Student: What is the target, and where does the binder sit?

Tutor: It is a HEPN domain-containing protein from Vibrio. The 90-residue minibinder is modelled against a site made of helices, strands and their connecting loops.

Student: Here is the target: MINKQFDDMSVNPRYWQNKSRDLFRSARVLWKAMKEDSSLSVSCYATYKMLMGMSFEALLKGLLISSQEVAISDLATHNLVELAKDSGLNLTKNENKIFTVLTDYILWAGKYPIPKNSRQLQQHRTTTSVTEQRKVKFGDLDVNEPNGALDFDNLKPMWLKISKMY

And the starting binder: MMVPFGFPDGNPGVRAPNYENIFGVDVPDDATPEEKVKTQIKFARELAKRGKRFDLEIAEILLEDFIENNKYYVDEYKEILEEVRRLLKQ

A model of the two together, with the target as the first chain:
């Protein structure tokens, strides 16, 4: 009984799409709370990005299942850029950067204070800088500030586009 | 290399950086902890001059965290926190 239920669930893309939608809605709730309370913007932004990343991961895995026969091993990756490529998406340059950053939040940045080595931390800082920051001047200081690229309203169209490909 | 506001190197009890929603300011890689703190103080004063409410609210939260978790430079950070709080009352 349980083996049949597992097998039936494992090939039905609707379960993946529904899980993705739950994560997407959870990220939306957190985003709204962050916009209303500055302290949550400090403490919750990494968690928000992890939820969005996990939402895209589930969405892309469901798309793979819906579009082709896949082995369970094909679903073992957390790399959003690879999942998008395997699903037949042609990512724009900006979409590629966004998925590269969100992949880090799935793997470690949403869960742990550091990755497994300093090279990965440096790569994350570089990717973050080119994807979601801009340079400004405060007096004579050079400052990086958020540019809004990972805001919920900017990610929502990507999510909807992929969801419609089912 | 950019160092997020509120995290001088080597200070115990600082929170892990949440870089993506926090301002970063350029600090040389070989800067001493004292030089990093001085740069952070200068940055906090520039935030206060800019006067945007969101920036002041973020600065208040980070300064409170730093003061709570540090033994050093507390008086300098308290001075700035008092100014930030005064501006928030306006």
């Amino acid at each position: 009984m349980i083996n049949k239920q597992f097998d039936d669930m494992s090939v039905n893309p609707r379960y993946w799409q529904n899980k993705s939608r739950d994560l997407f809605r959870s990220a939306r709730v957190l985003w709204k709370a962050m916009k209303e309370d500055s302290s949550l913007s400090v403490s919750c932004y990494a968690t928000y990005k992890m939820l969005m990343g996990m939402s895209f991961e589930a969405l892309l895995k469901g798309l793979l299942i819906s579009s082709q026969e896949v082995a369970i091993s094909d679903l073992a990756t957390h790399n959003l850029v690879e999942l998008a490529k395997d699903s037949g998406l042609n990512l724009t340059k900006n979409e590629n950067k966004i998925f590269t950053v969100l992949t880090d939040y799935i793997l470690w940045a949403g869960k742990y204070p550091i990755p497994k080595n300093s090279r990965q931390l440096q790569q994350h800082r570089t990717t973050t800088s080119v994807t979601e920051q801009r340079k400004v001047k405060f007096g004579d200081l050079d400052v990086n500030e958020p540019n809004g690229a990972l805001d919920f309203d900017n990610l929502k169209p990507m999510w909807l586009k992929i969801s419609k490909m089912y | 290399m950019m160092v997020p506001f509120g995290f001088p190197d080597g200070n115990p009890g600082v929170r892990a950086p949440n870089y993506e929603n926090i301002f970063g300011v350029d600090v040389p890689d070989d800067a001493t902890p004292e030089e990093k703190v001085k740069t952070q103080i200068k940055f906090a004063r520039e935030l206060a001059k800019r006067g945007k409410r969101f920036d002041l609210e973020i600065a208040e939260i980070l300064l409170e965290d730093f003061i709570e978790n540090n033994k050093y430079y507390v008086d300098e950070y308290k001075e700035i926190l008092e100014e930030v709080r005064r501006l928030l009352k306006q």

How are edits judged?

Tutor: Each is made on the running best and compared with it. Structures and binding changes alike are computed predictions, not measurements.

Student: We begin with p.Asn18His. This binder loop residue grazes target Val42, Ser43 and Ala46.

Tutor: Predicted affinity is about the same, so the edit is dropped. Histidine rests against target Val42 and the binder shifts, apparently with no net benefit.

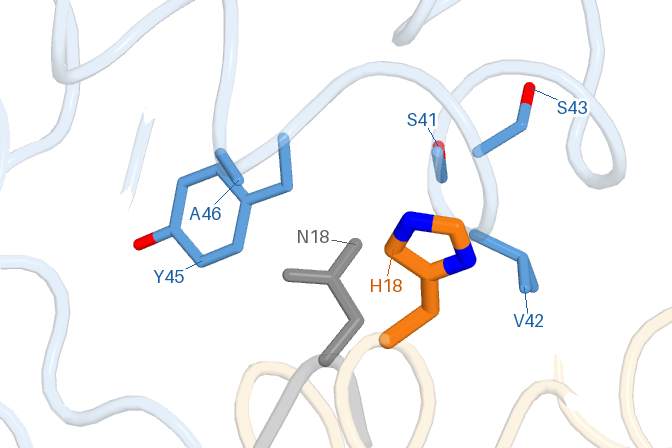
The p.Asn18His edit near target Val42, Ser43 and Ala46, with the old side chain gray, the new one orange and target residues blue. Each close-up shows one of several predicted models, with close polar atoms joined by dashes; the description keeps to bonds found in a majority of the models.

Student: What about p.Ala16Met, at a loop position with no steady target contact?

Tutor: Predicted binding hardly changes, and alanine stays. Methionine finds no lasting partner either, so its extra hydrophobic surface probably goes unused.

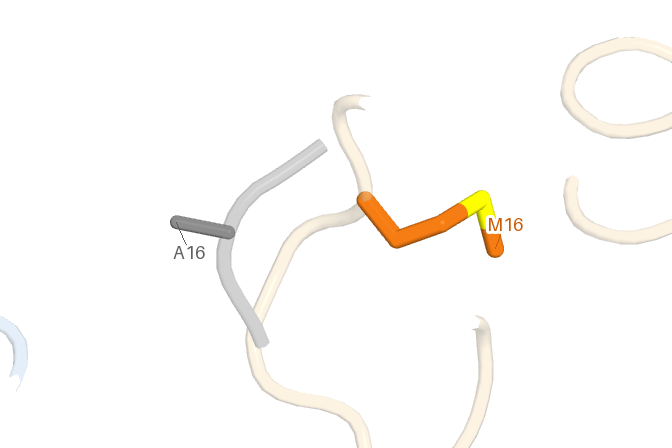
The p.Ala16Met edit, with the old binder overlaid on the new pose and no target residue close enough to draw.

Student: In p.Phe23His, the old loop residue lies against target Phe138, Val143 and Glu145. What happens?

Tutor: The edit is predicted to boost binding greatly and gives a new running best. Histidine keeps target Phe138 and Glu145 while trading Val143 for Pro146. Elsewhere, binder Arg15 reaches target Val42, and binder Phe54 reaches target Asp37. A smaller, polar ring may better suit a spot bordered by both an aromatic and an acidic side chain.

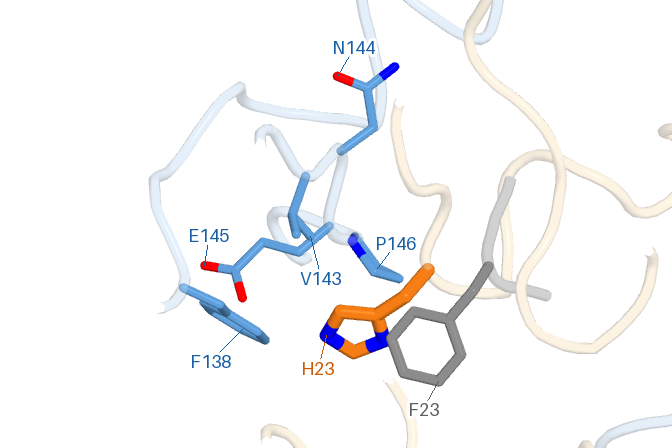
The p.Phe23His edit beside target Phe138, Val143, Glu145 and Pro146.

Student: And p.Lys42Tyr? This lysine, in the binder's first helix, forms a salt bridge with target Asp140 and touches Leu141.

Tutor: Predicted affinity is far lower, so lysine stays. The variant has no reliable pose from which to read contacts, but neutral tyrosine cannot form that salt bridge, a plausible cause.

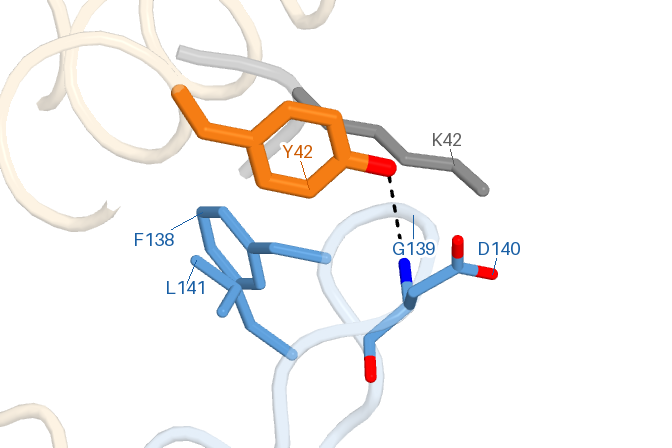
The p.Lys42Tyr edit near target Phe138, Asp140 and Leu141.

Student: How does p.Val25Met fare? The valine, in the binder's second strand, leans on target Leu141.

Tutor: It is predicted to diminish binding sharply and is discarded. No dependable pose emerges. Valine's branched side chain favors a strand shape, which flexible methionine may support less well.

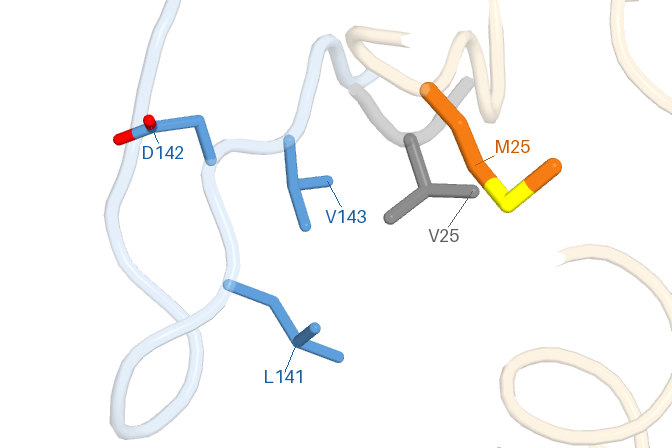
The p.Val25Met variant overlaid on the earlier pose, with target Leu141, Asp142 and Val143.

Student: What does p.Ala16Arg do at that loop alanine without a steady partner?

Tutor: It leaves predicted affinity essentially level and is not kept. Arginine brushes target Val42 while binder Arg15 loses its contact there, perhaps an even trade.

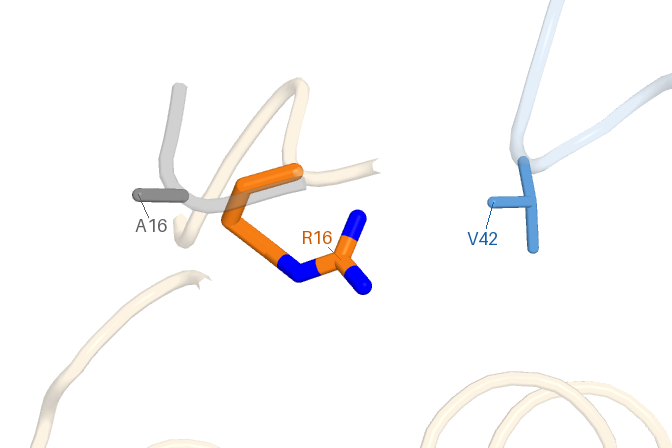
The p.Ala16Arg edit near target Val42, with the old binder overlaid on the new pose.

Student: The next round is p.Asn18Gly. In the running best, this loop asparagine only skims target Ala46.

Tutor: Predicted affinity is higher, and glycine is carried forward. Its backbone hydrogen-bonds to target Tyr105, which binder Glu20 releases. Binder Pro17 gains target Leu121 and His124, and the backbone of binder Arg15 bonds to target Arg125, although some other loop contacts go. Glycine's flexibility probably lets the loop settle differently, as asparagine and histidine may not.

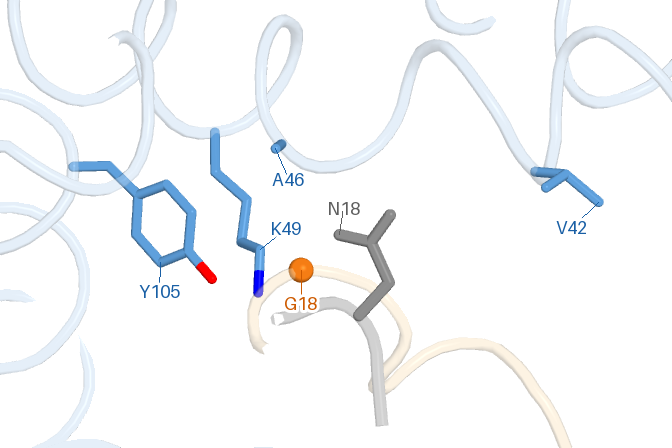
The p.Asn18Gly edit with target Val42, Ala46, Lys49 and Tyr105.

Student: What of p.Glu20Ile? This loop glutamate now forms a salt bridge with target Lys49 and hydrogen bonds with Thr128 and Gln133, close to the like charge of Glu132.

Tutor: Predicted binding is about unchanged, so glutamate remains. Isoleucine meets target Val42 instead, and binder Asn21 bonds to target Gln133 and the Glu132 backbone. Those gains, with less charge repulsion, may offset the lost polar contacts.

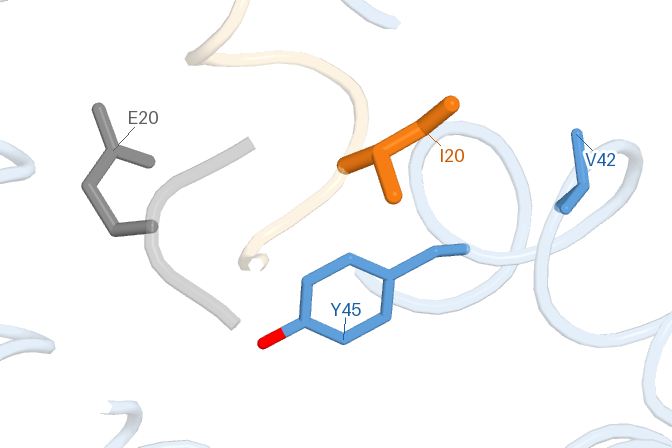
The p.Glu20Ile edit near target Val42 and Tyr45, with the old binder overlaid on the new pose.

Student: And p.Gly24Gln? This glycine in the binder's second strand pairs backbone to backbone with target Asn144.

Tutor: The edit is predicted to boost binding and joins the running best. The backbone bond persists, nothing new forms, and binder Arg15 loses its bond to target Arg125, so contacts don't explain the gain. Glutamine may simply steady the strand better than glycine.

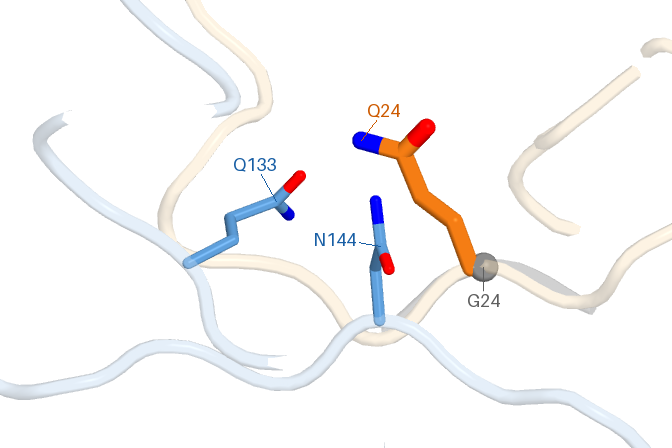
The p.Gly24Gln edit beside target Gln133 and Asn144.

Student: Then comes p.Phe43Leu, where a ring on the binder's first helix nestles against target Phe138, Leu141 and Val143.

Tutor: With predicted affinity much the same, phenylalanine stays. Leucine holds the first two but loses Val143, while binder Leu47 closes on target Phe138, possibly compensating.

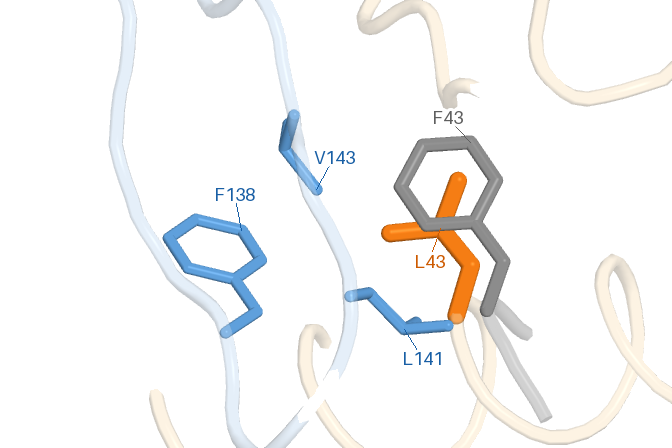
The p.Phe43Leu edit with target Phe138, Leu141 and Val143.

Student: How about p.Asp26His? This strand aspartate shares a backbone hydrogen bond with target Asp142, and their negative side chains lie close together.

Tutor: There is no real change in predicted binding, and the edit is set aside. Histidine removes the like-charge pairing and loses the side-chain packing, but keeps the backbone bond, which is probably what matters here.

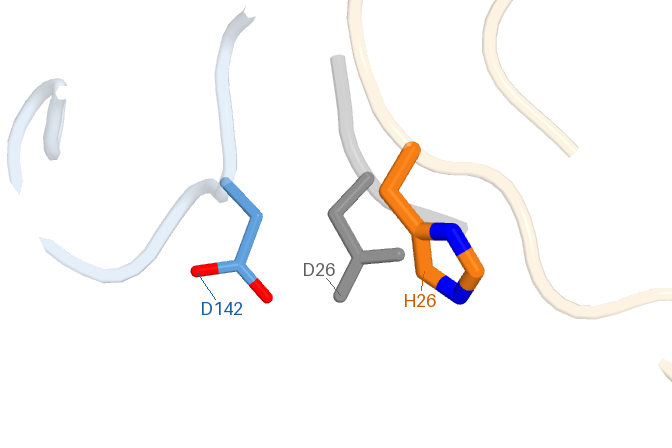
The p.Asp26His edit beside target Asp142.

Student: In p.Asn21Asp, the old loop residue touches target Tyr45 and hydrogen-bonds to both the backbone and side chain of Ser41. What follows?

Tutor: This is predicted to diminish binding, so asparagine is retained. Aspartate keeps target Tyr45 and gains a salt bridge with Lys49, but loses the Ser41 bonds and sits near negative Glu132. Its side chain cannot donate hydrogen bonds, and that loss plus the repulsion likely outweighs the bridge.

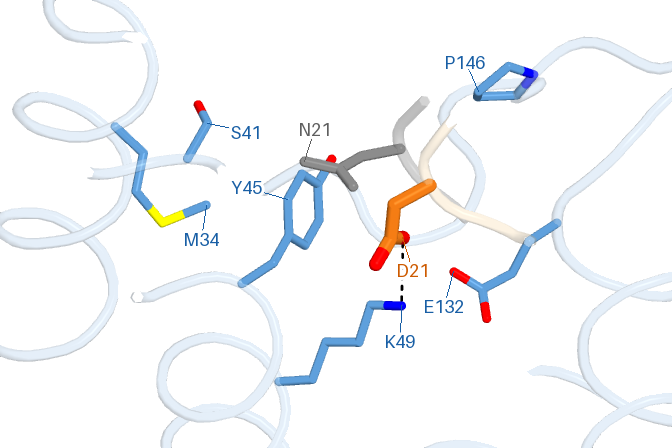
The p.Asn21Asp edit among target Ser41, Tyr45, Lys49 and Glu132.

Student: What about p.Phe54Tyr, in the binder's second helix? The ring lies across target Lys35, Asp37, Ser38 and Ser41.

Tutor: Predicted affinity holds about steady, and the running best stands. Tyrosine hydrogen-bonds to target Ser41 and the Met34 backbone but gives up Lys35 and Asp37, so the changes may cancel.

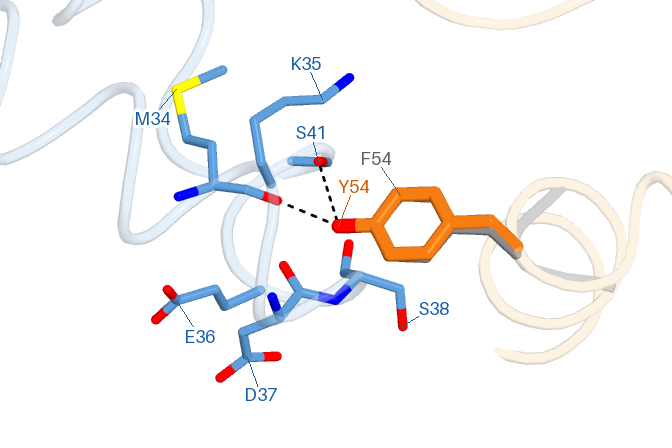
The p.Phe54Tyr edit near target Met34, Lys35, Asp37, Ser38 and Ser41.

Student: And p.Val25Tyr, replacing the strand valine that rests on target Leu141?

Tutor: Predicted affinity is lower, so valine stays. Tyrosine loses Leu141 and only grazes target Asp142 and Val143. Taken with methionine, this suggests that a compact side chain fits best.

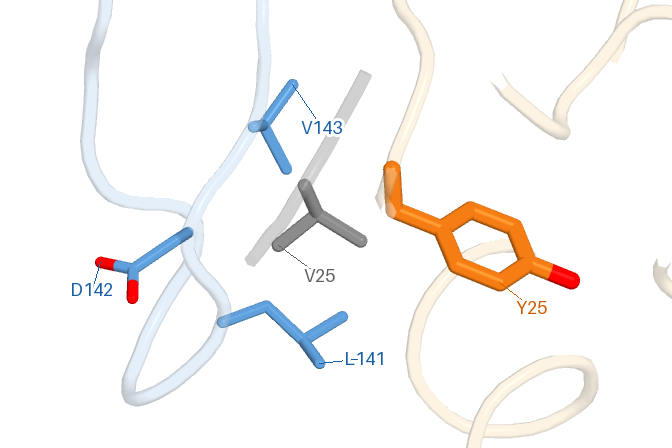
The p.Val25Tyr edit with target Leu141, Asp142 and Val143.

Student: What happens with p.Leu47Met? This leucine in the binder's first helix just reaches target Phe138.

Tutor: Predicted binding is similar, and the edit is not adopted. Methionine sits more fully against Phe138, but other binder residues already cover that ring, so more contact may add little.

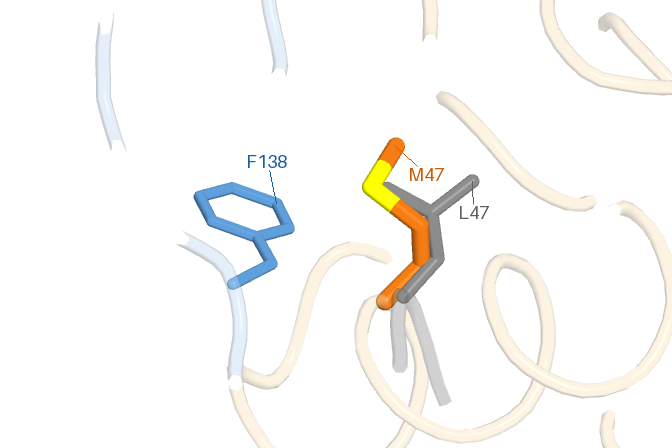
The p.Leu47Met edit beside target Phe138.

Student: Which design comes out best overall?

Tutor: The one carrying p.Phe23His/p.Asn18Gly/p.Gly24Gln, whose interface is confidently modelled and whose predicted affinity is far higher than the start's.

Its sequence is: MMVPFGFPDGNPGVRAPGYENIHQVDVPDDATPEEKVKTQIKFARELAKRGKRFDLEIAEILLEDFIENNKYYVDEYKEILEEVRRLLKQ

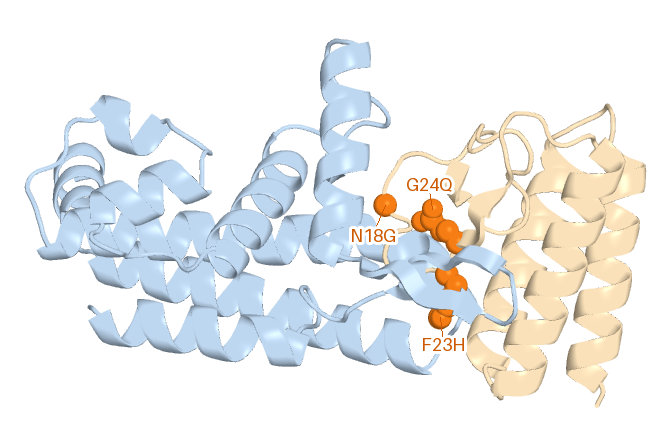
The whole final complex, with the target pale blue, the binder pale orange and side chains that differ from the start as orange spheres.

Student: So what does this target want from a binder?

Tutor: The predictions favor a binder strand whose positions 24 and 26 pair with the backbone of target Asn144 and Asp142, with glutamine preferred to glycine at 24 and compact valine at 25. Beside it, they favor histidine's small polar ring at 23, positive Lys42 facing target Asp140, and a hydrophobic residue at 43 covering target Phe138 and Leu141.

Against the target's helices, they favor flexible glycine at binder position 18 and a neutral amide at 21 bonding to target Ser41, while either aromatic ring tried serves at 54. They argue against long or bulky side chains at binder position 25, trading the charge at 42 for tyrosine, and an acid at 21. An added contact alone often leaves predicted affinity where it is.